The target is a Burkholderiales protein annotated as molecular chaperone Tir, and the sequence used here may represent a single domain of it.

Target sequence: MAQDKLAELLQEFCDTVGLYPPEILRRRQVQVKGLEVTFSRVAGDEDHFYFAYQFGAVAAGRTLKVFRLMLEANVLVYAKDDAVLGMDPDTGGVILSVRGTFGPAATGRWLADTLAHFAEHAIYWKKNILDCVDEMFNGISSGKYQWMRA

Starting binder, a 65-residue miniprotein: MSLKDFEDFDPEFKEAFAKYAKALEKRTGKPAVDEIFSMLGAGFPKEEQEELKEFLDKLIKELES

Predicted complex (target, then binder):
Amino acid sequence: MAQDKLAELLQEFCDTVGLYPPEILRRRQVQVKGLEVTFSRVAGDEDHFYFAYQFGAVAAGRTLKVFRLMLEANVLVYAKDDAVLGMDPDTGGVILSVRGTFGPAATGRWLADTLAHFAEHAIYWKKNILDCVDEMFNGISSGKYQWMRA
Amino acid sequence: MSLKDFEDFDPEFKEAFAKYAKALEKRTGKPAVDEIFSMLGAGFPKEEQEELKEFLDKLIKELES
Repeated sequence: MAQDKLAELLQEFCDTVGLYPPEILRRRQVQVKGLEVTFSRVAGDEDHFYFAYQFGAVAAGRTLKVFRLMLEANVLVYAKDDAVLGMDPDTGGVILSVRGTFGPAATGRWLADTLAHFAEHAIYWKKNILDCVDEMFNGISSGKYQWMRA
Repeated sequence: MSLKDFEDFDPEFKEAFAKYAKALEKRTGKPAVDEIFSMLGAGFPKEEQEELKEFLDKLIKELES
């Protein structure tokens, strides 16, 4: 019999922030700052869960620059946070995926704060890397520190 | 971004990338280039993937020198 540690964490999160648990528990999805966040687990891994933000596809003509920016971010920023930028093989969309570890530190408050923190990263990537006009993108892609300030 | 831009990587990034790649190989048992390409590059159209492979090959070559 598998204990549903993710359901317990999501229940605590909902109680902490005043959200209605049944829908969130059923869908394993929550809205954070206008972004849909999807929770998941890997079969056989009792200690970890994942949450992911999907925020858009790479515009044609930006491939190498965006690939370089994503790699740099993974190496310099996200590796320390058990996080990774990747691409959904089914949609080609860019995803920020974060691994969480169950335990006493993984409280409803911690989840609320952590979801908000990474939502700001996802908003930055969507607005400034994926959706912006080419002139703005070229300026941002040459100044690698701007994404770190979000 | 051209292949010329590969030569502009910060030394800080190169050092961090070497550690990242080593950790990734230890965790997965696969060459880091293959795993990074699977995570980030293989989602792009096939026509663009050759540029990404060249980028990674150059970066790895810089680490070996």

The site is a largely helical stretch of the target, from Thr63 to Ala79, bordered by a strand that includes Met87. Nonpolar side chains (Leu64, Phe67, Met70, Leu71, Val75 and Leu76) lie alongside the charged Lys65, Arg68 and Glu72. The binder meets this surface with an N-terminal loop, three helices and the loop joining helices 2 and 3.

All structures are computer models, and all effects on binding are predicted from them rather than measured. Each step makes substitutions in the binder and is compared with the parent sequence, the best design up to that point.

## Step 1

M1R/F17S/F55K is predicted to be highly detrimental to binding. In the parent sequence, Met1 rests against target Leu64 and Lys65, Phe17 in helix 1 covers Leu71 and Val75, and Phe55 in helix 3 meets Phe67. The variant has no reliable bound model. Replacing nonpolar side chains with polar ones plausibly leaves the hydrophobic site poorly covered.

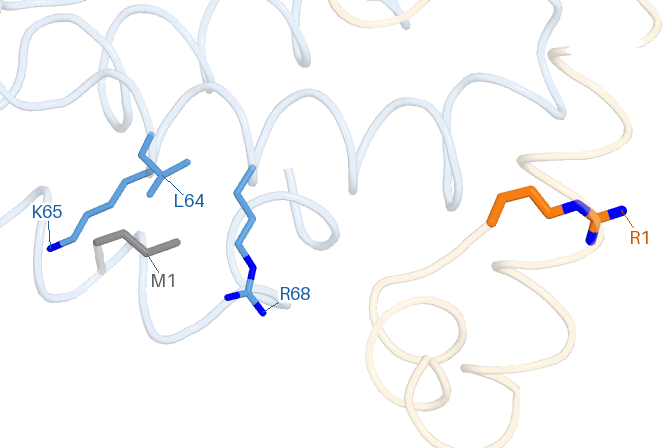
M1R near target Leu64, Lys65 and Arg68, overlaid on the parent pose, with the old side chain gray, the new one orange and target residues blue. Throughout, dashed lines are the polar contacts of just the one model drawn; the text goes by what most predictions agree on, which may be fewer bonds.

## Step 2

With A16W/Y20F/E48H, predicted binding deteriorates sharply, and the binder cannot be placed with confidence. Tryptophan adds bulk where Ala16 only grazes target Val75 and Leu76, while Tyr20, against Val75 and Ala79, loses its hydroxyl. Histidine replaces the helix 3 glutamate that hydrogen-bonds to target Thr63. Crowding or loss of that bond could be responsible.

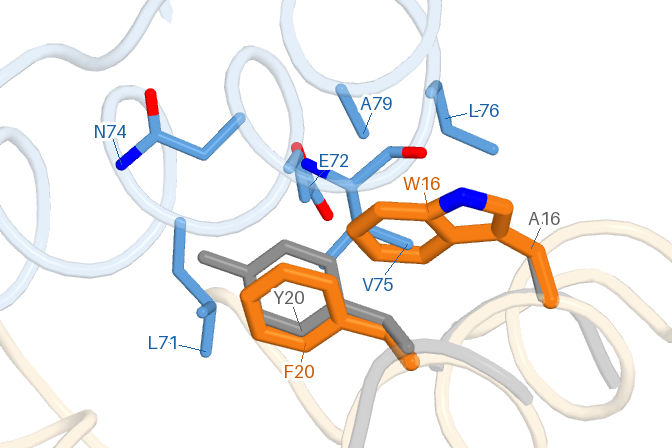
Y20F and A16W overlaid on the parent pose near target Val75, Leu76 and Ala79.

## Step 3

F9M/R27K/F44M greatly lowers the expected affinity, leaving no dependable complex. Arg27 has no persistent target contact, but the binder's Phe9 lies against target Arg68 and Glu72, and its loop residue Phe44 nestles among Val58, Thr63, Phe67, Met70 and Met87. Flexible methionines may fill these spaces less well than flat, rigid rings.

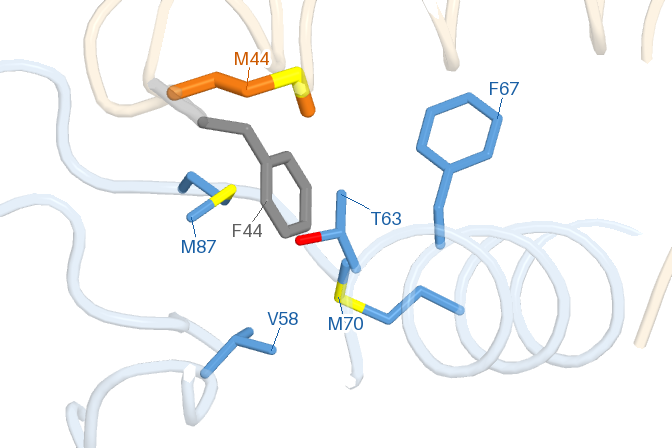
F44M overlaid on the parent pose among target Val58, Thr63, Phe67, Met70 and Met87.

## Step 4

For the binder carrying S2D/F37M/L52M, predicted association is favored over the parent sequence, and all three substitutions are retained. Met52 in helix 3 keeps the leucine's contacts with target Leu64 and Phe67 but not Thr63, while Asp2 and Met37 make no lasting contact. The binder's Glu48 now reaches Leu64, although Phe6, Phe44 and Phe55 lose some packing. These changes do not readily explain the gain.

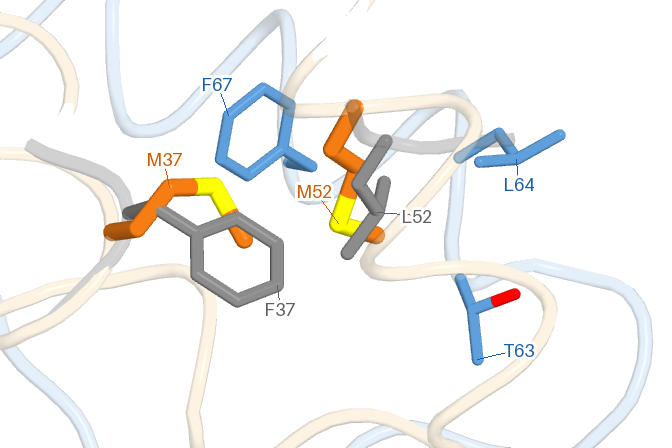
L52M and F37M with target Thr63, Leu64 and Phe67.

## Step 5

F9Y/E47K shifts predicted binding upward, and the variant becomes the parent sequence. Tyr9 gives up the phenylalanine's contact with target Arg68, but stays against Glu72 and hydrogen-bonds to it. A hydroxyl donor suits this carboxylate and may account for the gain, although its effect is not isolated from that of Lys47, which makes no steady contact. Elsewhere, the binder's Met37 reaches target Phe67, and Lys4 approaches the like-charged Arg68.

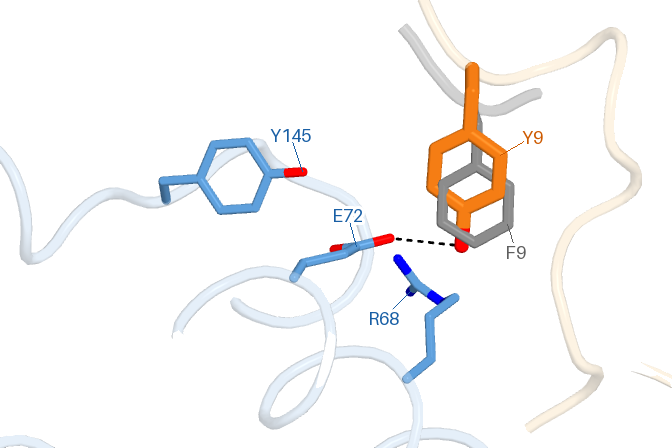
F9Y with target Arg68, Glu72 and Tyr145.

## Step 6

F17V/F44K/L59I proves a major liability for predicted binding, and yields no credible pose. Valine shrinks the side chain covering target Leu71 and Val75, whereas Leu59 only brushes Leu71. Lysine brings a charge to the largely nonpolar patch around target Phe67 and Met87, previously occupied by Phe44. The cost of burying that charge is a likely contributor.

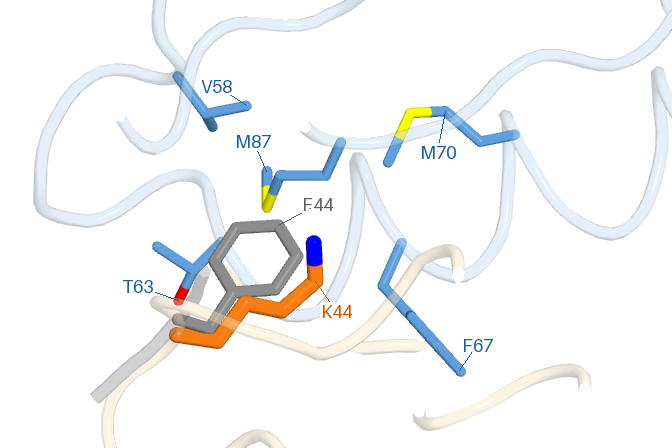
F44K overlaid on the parent pose among target Val58, Thr63, Phe67, Met70 and Met87.

## Step 7

Relative to the parent sequence, F13Y/E51Q/M52G worsens computed binding severely, with no well-defined complex. Tyrosine adds a hydroxyl where Phe13 meets target Glu72, Val75 and Leu76, and glutamine neutralizes Glu51 beside target Leu64. Glycine removes the Met52 side chain from Leu64 and Phe67, and may also destabilize helix 3 through its greater backbone freedom.

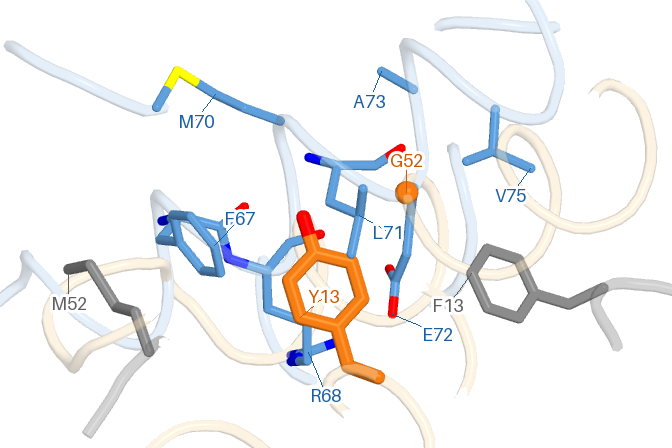
F13Y and M52G overlaid on the parent pose near target Phe67, Leu71, Glu72 and Val75.

## Step 8

The effect of G43I/E48N/M52F is a steep fall in predicted affinity. Gly43 lies in a binder loop that skims target Met87 and Gly92, where a branched side chain may not fit. Asparagine may be too short to preserve the Glu48 hydrogen bond to target Thr63, and phenylalanine is more rigid than Met52. Without a trustworthy bound model, these explanations remain conjectural.

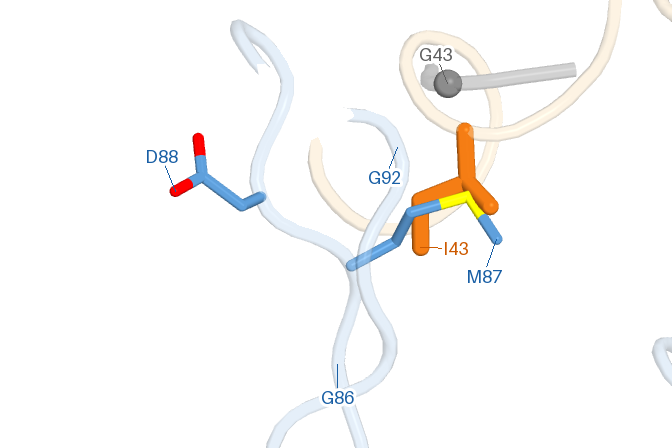
G43I overlaid on the parent pose near target Gly86, Met87, Asp88 and Gly92.

## Step 9

With L40M/D57E, modelled association is roughly on par with the parent sequence, which is kept. Met40 in helix 2 contacts target Phe67, Met70 and Leu71 just as leucine does, and neither acidic residue at position 57 engages the target. The patch appears to accept either nonpolar side chain.

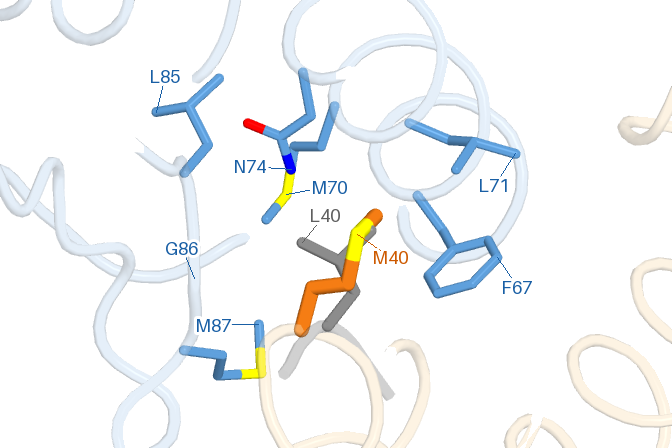
L40M with target Phe67, Met70, Leu71 and Met87.

## Step 10

L3F/Y9W moves predicted binding downward. Phe3 preserves the leucine's contact with target Leu64. Trp9 lies against target Arg68 and Glu72 but lacks the tyrosine's hydrogen bond, and the binder's Lys4 withdraws from Arg68. Together with step 5, this suggests that a well-placed hydroxyl matters more at position 9 than a larger ring.

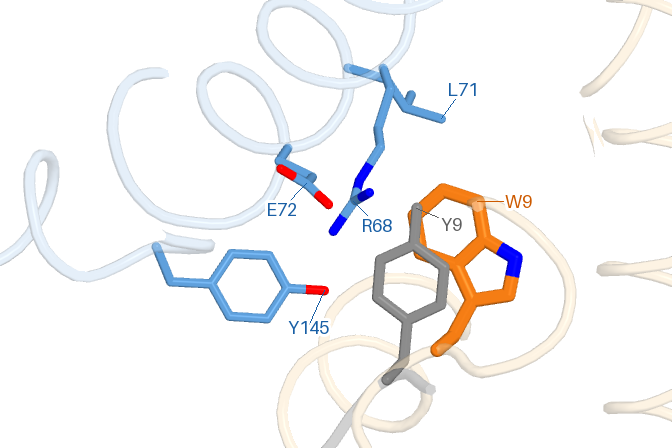
Y9W with target Arg68, Leu71, Glu72 and Tyr145.

## Step 11

K4E/A16F/G43M is judged strongly unfavorable for computed binding, and no convincing pose emerges. Glutamate removes the like-charge pairing of Lys4 with target Arg68, but could be repelled by Glu72. The other substitutions enlarge Ala16, beside target Val75 and Leu76, and Gly43, beside Met87 and Gly92. As in steps 2 and 8, there may be too little room.

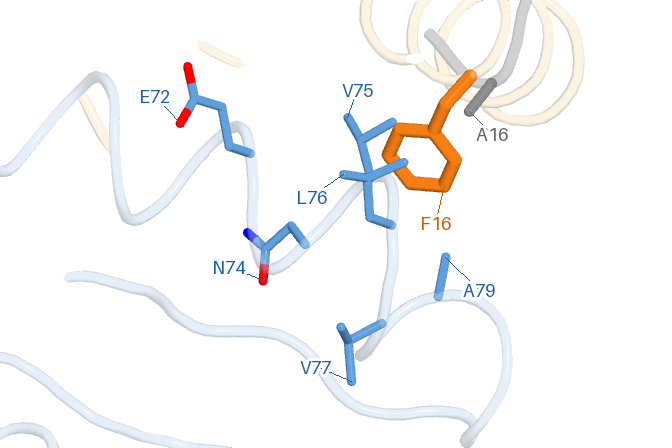
A16F overlaid on the parent pose near target Glu72, Val75, Leu76 and Ala79.

## Step 12

Predicted binding declines with M1T/F13M/L40V. Thr1 loses a marginal contact with target Lys65, while Met13 retains the contacts of Phe13 and adds Tyr145. Val40 still meets target Phe67 and Met70 but falls short of Leu71, and the binder's Met37 and Phe55 disengage from Phe67. Thinner packing on this patch may outweigh a new salt bridge from binder Asp10 to target Arg149.

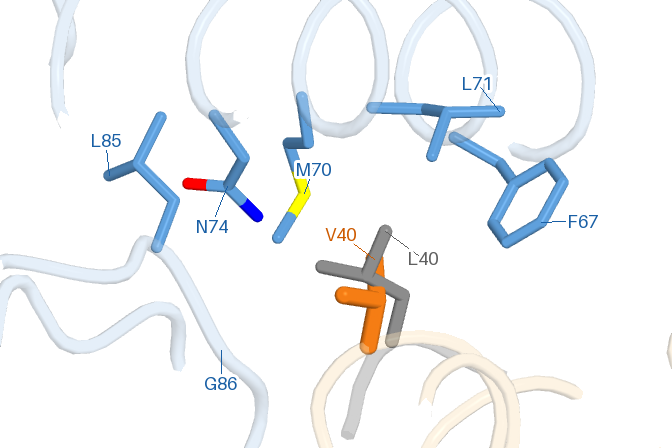
L40V with target Phe67, Met70 and Leu71.

## Step 13

D2E/D10Q/E48K reduces the expected affinity drastically, and the bound arrangement becomes uncertain. In the parent sequence, Asp2 lightly touches target Lys65 and Arg68, and Asp10 has no stable partner. Glu48, however, hydrogen-bonds to target Thr63 and lies against Leu64. Lysine cannot accept such a bond, which makes this charge reversal the likeliest cause.

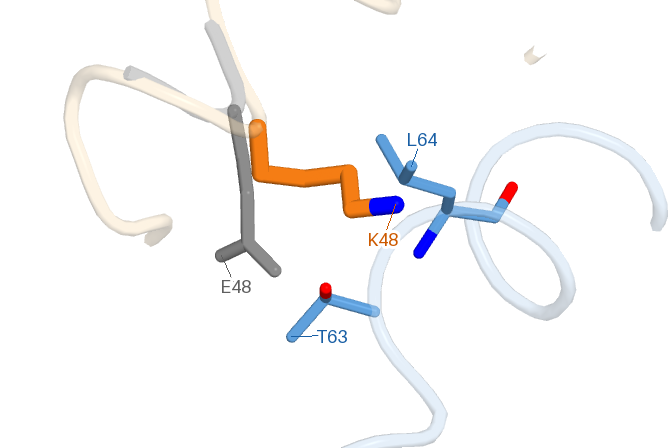
E48K overlaid on the parent pose beside target Thr63 and Leu64.

## Step 14

For E51K/F55A/L56F, all in helix 3, predicted association is heavily disfavored relative to the parent sequence. Lys51 abandons target Leu64, Ala55 no longer reaches Phe67, and the binder's Leu3 and Lys4 also lose contacts. Phe56 keeps the leucine's contact with Phe67 and adds Leu71, but a ring here apparently cannot compensate for these losses.

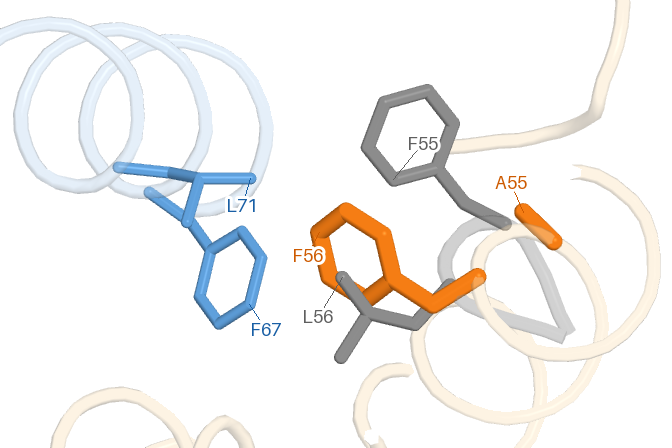
L56F and F55A with target Phe67 and Leu71.

## Step 15

F17L/L40M/L56V pushes predicted binding higher, and all three substitutions pass into the parent sequence. Leu17 keeps target Val75 but releases Leu71, Met40 preserves the contacts with Phe67, Met70 and Leu71, and Val56 stays against Phe67. The binder's Met52 also reaches target Thr63. Since L40M made little difference in step 9, the smaller residues at 17 and 56 may let the helices settle better, though the contacts do not establish this.

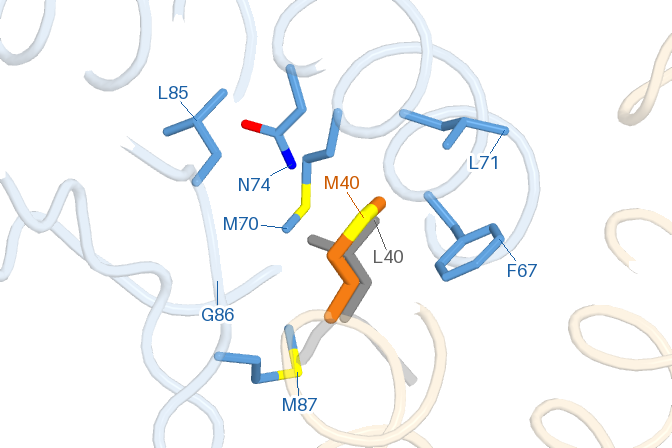
L40M in the new variant, with target Phe67, Met70, Leu71 and Met87.

## Step 16

K4F/A16L is a serious setback for predicted binding, giving no reliable complex. In the current parent sequence, Lys4 lies against target Arg68 and forms a salt bridge with Glu72, which phenylalanine cannot reproduce. Leucine again enlarges position 16 beside target Val75 and Leu76. Either lost charge pairing or crowding could explain the result.

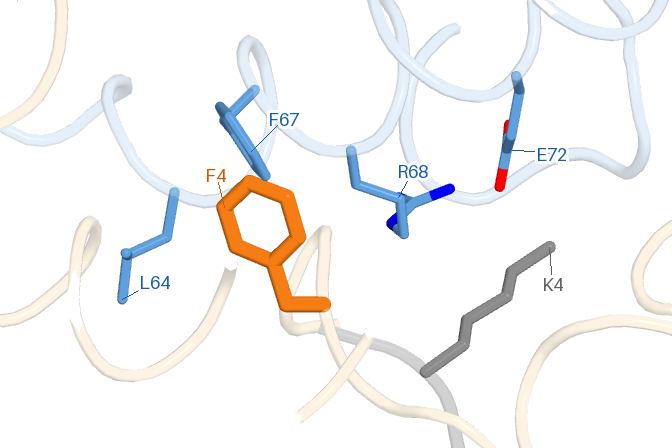
K4F overlaid on the parent pose near target Leu64, Phe67, Arg68 and Glu72.

## Step 17

Under L17A/Y20F, modelled binding weakens. Ala17 still touches target Val75, and Phe20 retains the tyrosine's contacts with Asn74, Val75 and Ala79. The binder's Tyr9, Asp10 and Phe13 engage target Tyr145, while Asp2 loses Leu64, Lys65 and its backbone hydrogen bond to Arg68. Reduced bulk in helix 1 may shift the binder at the expense of its N-terminal loop.

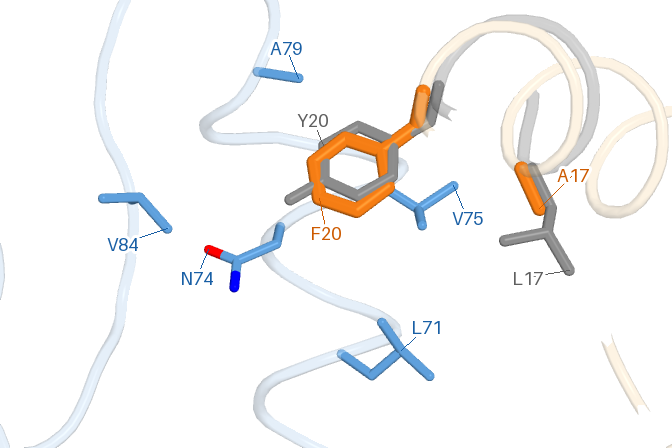
Y20F and L17A with target Leu71, Asn74, Val75 and Ala79.

## Step 18

M37Q/F55M/L59F lowers the computed affinity substantially. Gln37 loses the methionine's contact with target Phe67, Met55 loses the ring's contacts with Phe67 and Leu71, and Phe59 lacks even the leucine's slight touch on Leu71. The binder's Asp2 also detaches. Uncovering the hydrophobic center of the site is the probable cause.

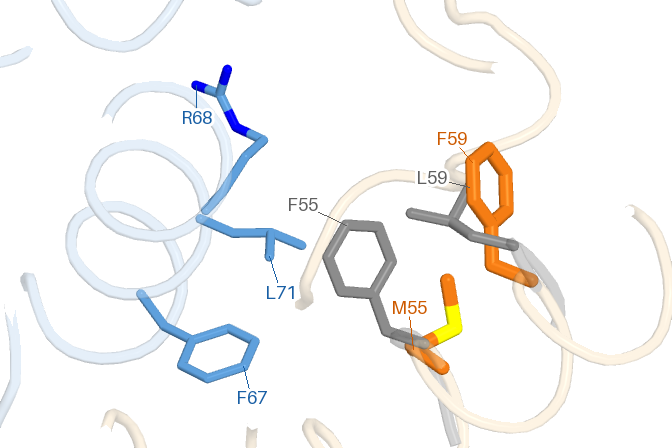
F55M and L59F with target Phe67, Arg68 and Leu71.

## The final design and the requirements of the site

The best design is that of step 15, which carries S2D/F9Y/F17L/F37M/L40M/E47K/L52M/L56V relative to the start. Its interface is modelled with confidence, and it is predicted to bind far better than the starting binder.

Final sequence: MDLKDFEDYDPEFKEALAKYAKALEKRTGKPAVDEIMSMMGAGFPKKEQEEMKEFVDKLIKELES

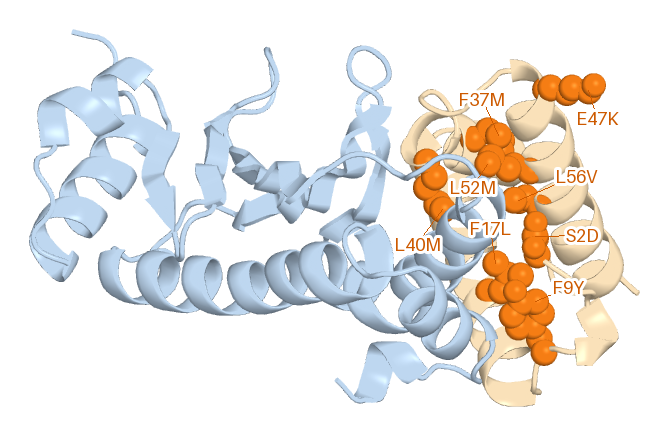
The final complex, with the target pale blue, the binder pale orange and side chains that differ from the start as orange spheres.

Because substitutions were always made in combination, preferences at single positions are inferences. The predictions favor continuous nonpolar cover over target Phe67, Met70 and Leu71, supplied by the binder's Ile36, Met37, Met40, Phe44, Met52, Phe55 and Val56. Positions 44 and 55 appear to need aromatic rings, position 40 accepts leucine or methionine, and flexible methionine suits position 52. Along helix 1, Phe13, Leu17 and Tyr20 provide complementary cover around target Val75.

At the margins, the models favor specific polar partners: binder Tyr9 and Lys4 for target Glu72, and binder Glu48 for target Thr63. These accompany backbone hydrogen bonds from binder Asp2 to target Arg68 and from binder Met39 to target Met87. The predictions argue against enlarging the binder's Ala16 or Gly43, replacing Glu48, or putting charged or very small side chains in place of Phe44, Met52 or Phe55.